# Design review: a minibinder for a NIPSNAP family protein

The target is a NIPSNAP family protein from Pseudomonadota, possibly a single domain of it. Its binding site spans a helical surface rich in arginine and lysine and neighbouring strands bearing both polar and nonpolar side chains.

Target sequence: MILEERRYTLVPGGISQYIAQYGALGRESQERHLGKMVGCFQSEVGELNQLIFLWRYESMADRETRRAALMADARFAEFRKSVRALLVQQKNCILNAVVFPEATP

Starting binder, 92 residues: GNGIQLSPAEIRELRRLSRKLIRLSRALKRAERNGTPEEVAAAQEALDAAQEEAEVAFMDVDPVLLLYYLRNEGDEGESEEAIIDAFLRKVL

Backbone model:
Amino acid sequence: MILEERRYTLVPGGISQYIAQYGALGRESQERHLGKMVGCFQSEVGELNQLIFLWRYESMADRETRRAALMADARFAEFRKSVRALLVQQKNCILNAVVFPEATP
Amino acid sequence: GNGIQLSPAEIRELRRLSRKLIRLSRALKRAERNGTPEEVAAAQEALDAAQEEAEVAFMDVDPVLLLYYLRNEGDEGESEEAIIDAFLRKVL
């Protein structure tokens, strides 16, 4: 199991517009291909104008398959076109789960 | 860099698409200065299609950074290869 952090830098004032378009045009198609979103967060303090989406996959191969289908989806392409002007840059980070050892009695 | 691994062929294709985006972004700016609304719309549609092509072909590379630069900060006198080199250093 892996987690993907997709971090978007938006133009000033762009986060509220992005969120509105995502809810209207992007969320249904993205979750249909990728499964339930783990979470979406925006910056409060620190580097401003950051919007962060978290997605879970079974493996890198699972991610490759699901994202290829997503990128071929015409409705998601419509969403991407609608928000393209709001985006400054995008960064991805792929993370593996940490398993903590259990305490022994 | 972002730890993205591309083959030499993939890097050549990414550079080709980047040059296409630069050319089309500059064509849009020229149409905005000197063209009809119809010419602006056609130039915008061509740029949108090329951006879509890049995003589909290179889903883990961020072509949005290049488009943002060209739209907001780029200078038409700037070398295409200098722009592409700087872009690739940031996204690869």

Initially, the binder's second helix sets acidic residues against target R80, K81 and R84. The following loop reaches target R63, R67 and M71, and the third helix lies along target R84 to Q89.

All structures and outcomes here are computed, so however believable they look, none is a measurement. Each variant is made from, and compared with, the template, meaning the best design so far. Mutated positions always belong to the binder.

## 1. Positions 51, 67 and 68

Combining Q to W at position 51, L to Y at position 67 and Y to Q at position 68 comes out far behind in the prediction. Binder Q51 and L67 originally rest against target R84, and Y68 against target V88. The variant cannot be placed reliably. Crowding around the arginine and lost aromatic packing are both possible causes.

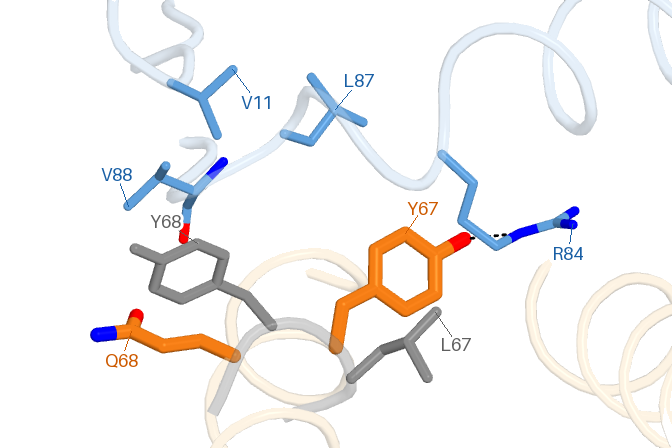
Y to Q at position 68 and L to Y at position 67, with old side chains gray, new ones orange, and target V11, R84, L87 and V88 blue. Each close-up shows one of several predicted models, with close polar atoms joined by dashes; some don't hold up in repeat predictions, and the text doesn't count them.

## 2. Position 59

M to E at position 59 is predicted to destabilize the complex severely. The loop methionine lies against target R67 and M71, while glutamate yields no dependable binding mode. Despite the nearby arginine, this patch appears to want nonpolar surface more than a complementary charge.

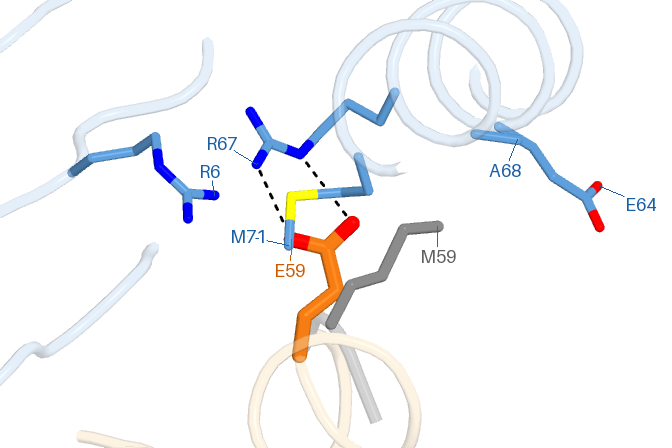
M to E at position 59, with target R6, E64, R67, A68 and M71.

## 3. Position 71

R to I at position 71 underperforms badly in silico. In the template, this third-helix arginine touches target A85; with isoleucine, the docking becomes uncertain. A shorter, branched residue may lack the necessary reach, though that contact hardly explains so large a loss.

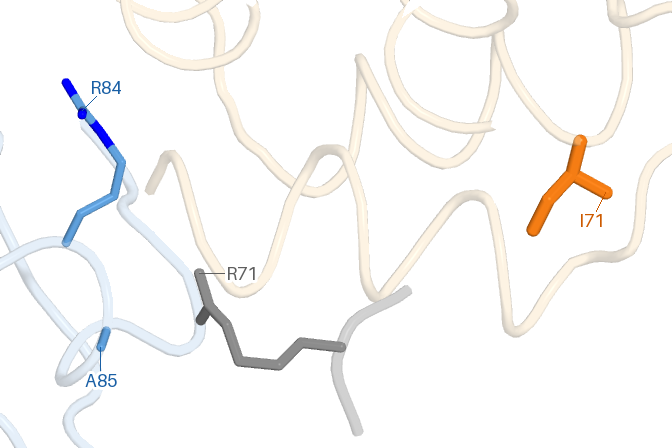
R to I at position 71, overlaid on the template's pose near target R84 and A85.

## 4. Positions 48, 65 and 71

For D to V at position 48, L to D at position 65 and R to Y at position 71, the predicted effect is strongly negative. The binder repositions, and positions 48 and 71 lose their respective contacts with target K81 and A85. Position 65, formerly grazing target V88 and Q89, forms a salt bridge with target R63, which apparently cannot compensate.

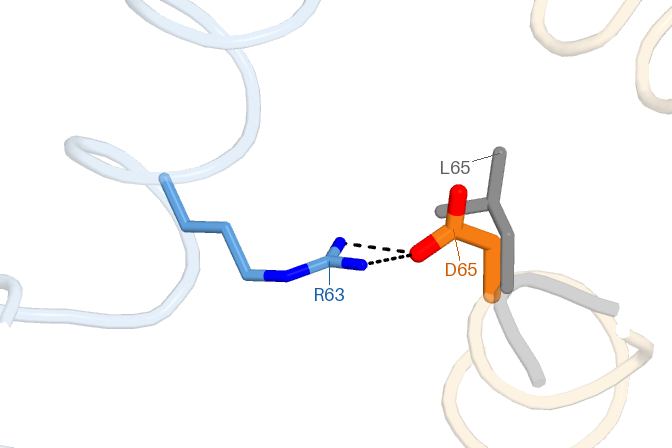
L to D at position 65 beside target R63, with the old binder overlaid on the new pose.

## 5. Position 65

With L to Q at position 65, the design is expected to be a much weaker binder. The third-helix leucine only brushes target V88 and Q89, yet replacing it leaves no trustworthy placement. The contacts do not account for this; leucine may support the binder's own fold.

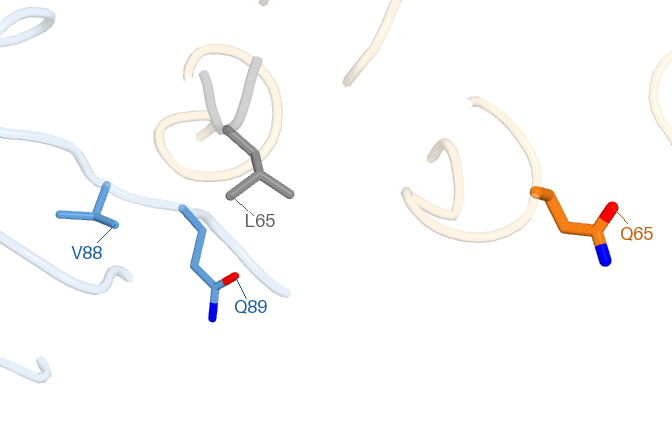
L to Q at position 65, overlaid on the template's pose near target V88 and Q89.

## 6. Position 48

D to P at position 48 falls far behind in the prediction. The aspartate sits against target K81, whereas the variant has no well-defined arrangement. Proline lacks the backbone amide hydrogen used in helical hydrogen bonding, so it probably disturbs the second helix.

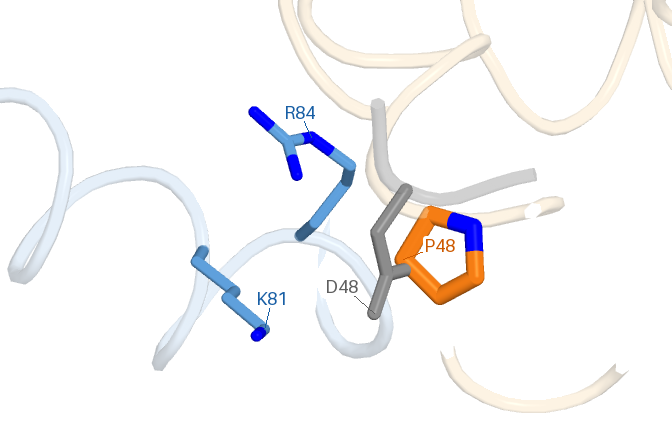
D to P at position 48, overlaid on the template's pose near target K81 and R84.

## 7. Positions 40, 59 and 64

Together, V to A at position 40, M to W at position 59 and V to P at position 64 come out ahead in the prediction. Binder W59 keeps methionine's contacts with target R67 and M71 and adds target E64 and A68, plausibly because its broad ring covers more of the helix.

Binder P64 retains target L87 and Q89 and adds Q90. It sits near the start of the third helix, where proline is generally easier to accommodate. Position 40 makes no lasting target contact either way. No mutation can be credited alone, and all three enter the template.

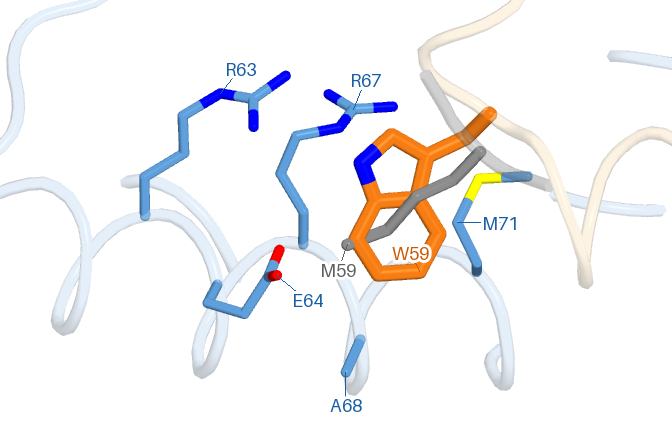
M to W at position 59, with target R63, E64, R67, A68 and M71.

## 8. Positions 52, 60 and 62

E to D at position 52, D to A at position 60 and D to Q at position 62 are jointly predicted to destabilize the complex greatly. Binder E52 normally pairs with target R80 and R84, binder D60 pairs with target R63, and binder D62 hydrogen-bonds to the backbone of target Q90. No reliable docking remains, perhaps because shortening one acid and removing two disrupts several polar anchors at once.

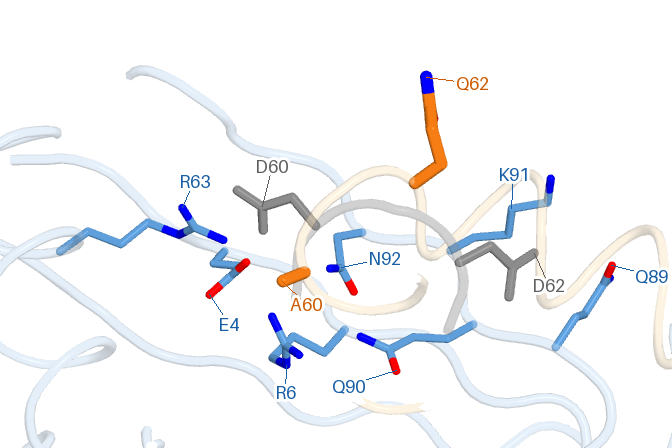
D to Q at position 62 and D to A at position 60, overlaid on the template's pose near target E4, R63, Q89 and Q90.

## 9. Position 18

The predicted effect of S to A at position 18 is sharply negative. Neither residue at this first-helix position engages the target consistently, yet the binder docks differently. The contacts offer no explanation.

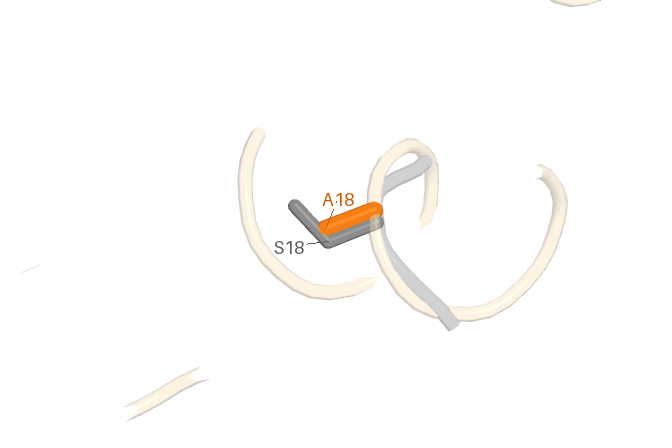
S to A at position 18, with the old binder overlaid on the new pose and no target residue close enough to draw.

## 10. Position 63

P to F at position 63 outperforms the template in silico. Proline touches target Q90, whereas phenylalanine has no persistent target partner. Elsewhere, binder D60 gains a hydrogen bond to target N92, and binder L67 leaves target R84. The benefit therefore seems indirect: replacing one of two consecutive prolines may let the preceding loop settle differently. F63 joins the template.

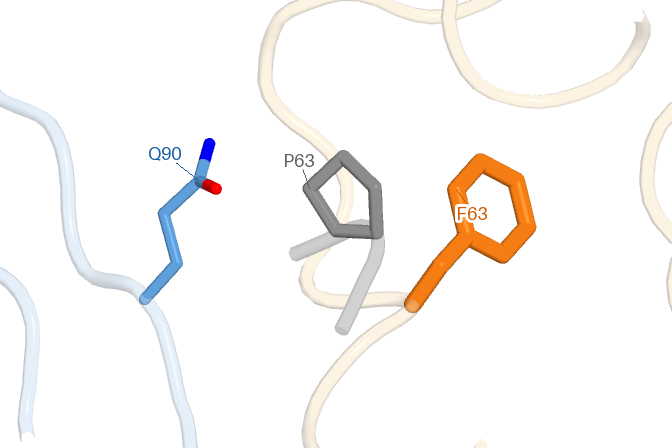
P to F at position 63, with target Q90.

## 11. Position 64

P to L at position 64 is expected to give a far weaker binder. Leucine still meets target L87 and Q89 but trades Q90 for V88. Farther away, binder D48 loses its packing and salt bridge with target K81, and binder E55 its bridge to target R84. Proline's rigidity may help keep the second helix aligned with these partners.

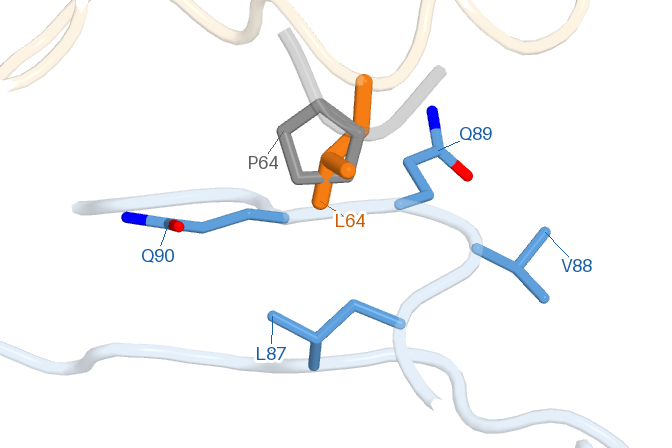
P to L at position 64, with target L87, V88, Q89 and Q90.

## 12. Positions 55, 56 and 60

A variant carrying E to W at position 55, V to M at position 56 and D to Q at position 60 underperforms heavily in silico. Salt bridges to target R80, R84 and R63 disappear from the mutated positions, and the binder shifts. Its W55 leans on target Q90, while its M56 and Q60 make only glancing contacts. Removing two acids plausibly loosens the original alignment.

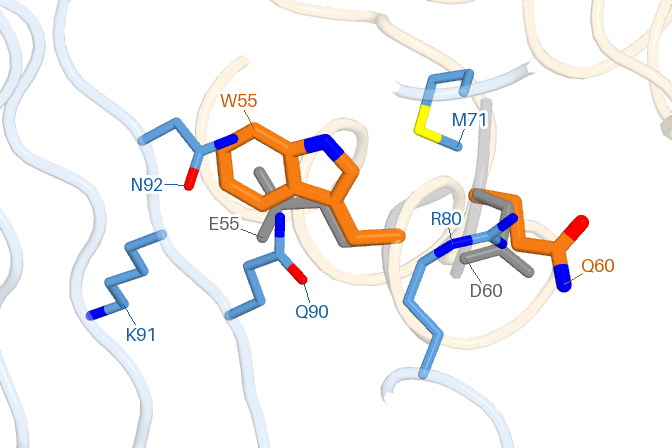
E to W at position 55 and D to Q at position 60 near target M71, R80 and Q90, with the old binder overlaid on the new pose.

## 13. Positions 52, 59 and 68

E to Y at position 52, W to Q at position 59 and Y to M at position 68 leave the design far behind in the prediction. Binder Y52 exchanges salt bridges for packing against target M71, A77 and R80 and a hydrogen bond to the M71 backbone. Binder Q59 hydrogen-bonds to target R67 and N92 but gives up most of tryptophan's packing.

Binder M68 keeps target V88, while the bridge from binder D48 to target K81 breaks. The added hydrogen bonds seem a poor substitute for charge pairing and ring coverage.

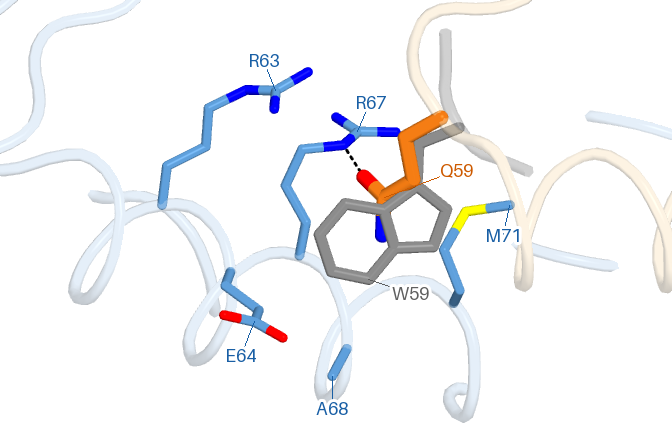
W to Q at position 59, with target R63, E64, R67, A68 and M71.

## 14. Positions 52, 56 and 71

Introducing E to Q at position 52, V to N at position 56 and R to L at position 71 has a negative predicted effect. In a rearranged complex, binder Q52 and N56 hydrogen-bond to the backbone of target Q90, and binder L71 has no regular partner. Glutamine resembles glutamate in size but lacks its charge, which may release the helix from target R80 and R84.

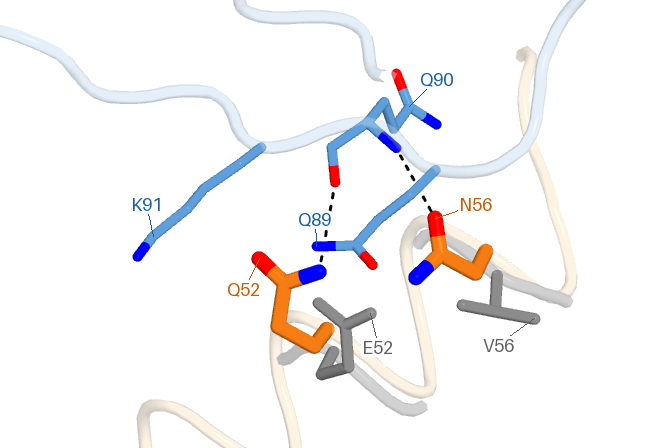
E to Q at position 52 and V to N at position 56 near target Q89, Q90 and K91, with the old binder overlaid on the new pose.

## 15. Positions 51, 55 and 64

Q to K at position 51, E to A at position 55 and P to Y at position 64 are predicted to destabilize the complex markedly. The binder moves: its K51 loses target R84, its A55 skims target Q90, and its Y64 touches target N92 and hydrogen-bonds to that backbone. A more positive helix probably suits the arginines poorly, although losing proline may also matter.

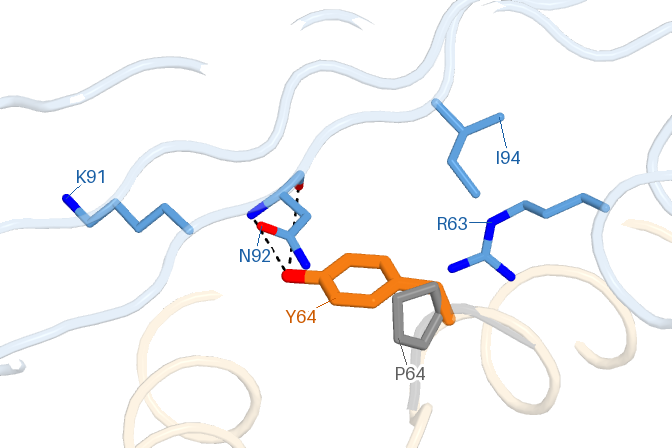
P to Y at position 64 near target R63, K91, N92 and I94, with the old binder overlaid on the new pose.

## 16. Position 52

E to I at position 52 underperforms in silico. Its salt bridges to target R80 and R84 vanish, and isoleucine lies against target Q89 and K91 in another orientation. As a lone mutation, this is the most direct suggestion that the glutamate helps position the binder.

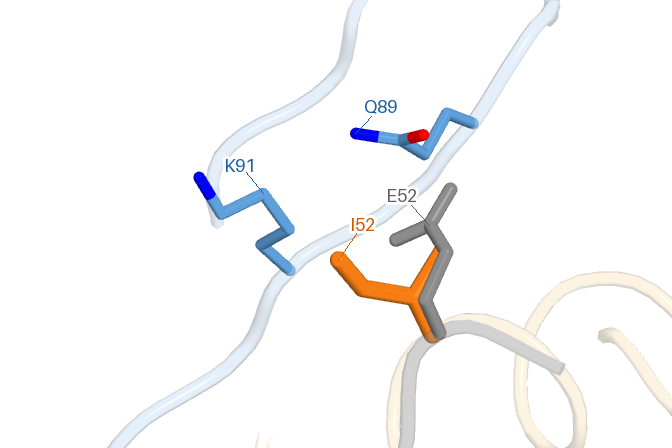
E to I at position 52 near target Q89 and K91, with the old binder overlaid on the new pose.

## 17. Positions 52, 59 and 65

With E to W at position 52, W to Q at position 59 and L to W at position 65, a much weaker binder is expected. The complex reorganizes, placing binder W52 on target Q89. Binder Q59 leaves tryptophan's patch and hydrogen-bonds through its backbone to target R80 and Q90, while binder W65 merely grazes target M60, R63 and E64. Aromatic bulk elsewhere apparently cannot replace the original anchors.

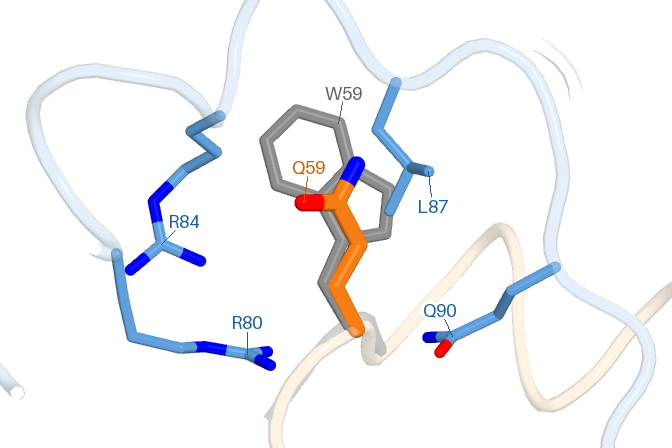
W to Q at position 59 near target R80, R84, L87 and Q90, with the old binder overlaid on the new pose.

## 18. Positions 51, 60 and 68

Q to L at position 51, D to E at position 60 and Y to V at position 68 come out far behind in the prediction. Binder L51 and V68 retain target R84 and V88, respectively. Binder E60 still pairs with target R63, close to the like-charged target E4, but loses the hydrogen bond to target N92. Binder W59 also loses target A68, and binder L65 loses target Q89, suggesting that side-chain shape matters even when charge is preserved.

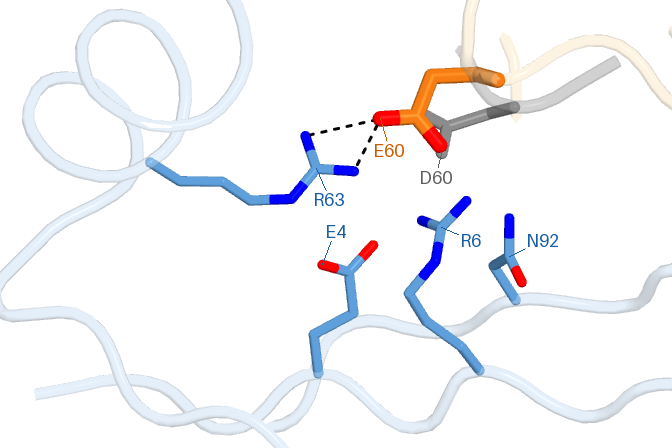
D to E at position 60, with target E4, R6, R63 and N92.

## The resulting design

Variant 10 is the best overall and comes out far ahead of the start in the prediction. It carries V to A at position 40, M to W at position 59, P to F at position 63 and V to P at position 64.

Final sequence: GNGIQLSPAEIRELRRLSRKLIRLSRALKRAERNGTPEEAAAAQEALDAAQEEAEVAFWDVDFPLLLYYLRNEGDEGESEEAIIDAFLRKVL

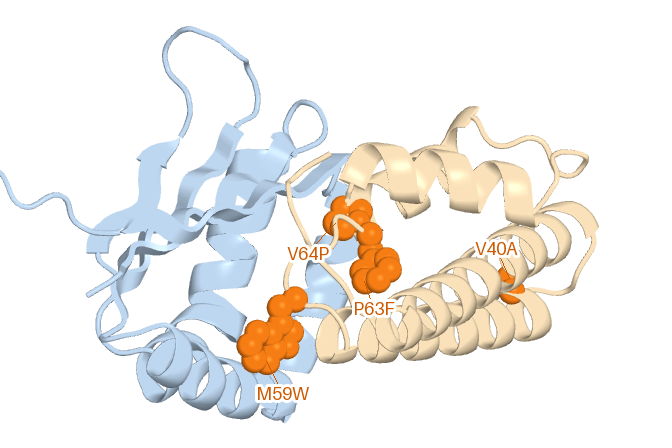
The whole final complex, with the target pale blue, the binder pale orange and side chains that differ from the start as orange spheres.

## What this target wants from a binder

The predictions favor an acidic second helix, with binder D48 facing target K81 and binder E52 and E55 facing target R80 and R84. In the binder's loop, they favor a broad aromatic at position 59, covering target E64, R67, A68 and M71. Short acids follow: binder D60 for target R63 and N92, and binder D62 for target Q89 and Q90.

In the third helix, the preferred pattern is F63, probably acting indirectly, then rigid P64, nonpolar L65 and aromatic Y68 along target L87 to Q90. Support for positions 55, 60, 62 and 68 rests on contacts and combined mutations, so it is less specific.

The predictions argue against neutralizing the interface acids, putting glutamate or glutamine at position 59, making position 65 polar, or placing proline at position 48. They also favor keeping binder S18 and R71, despite little or no target contact. New hydrogen bonds or salt bridges are best avoided when they come at the cost of the arginine pairing or the overall binding orientation.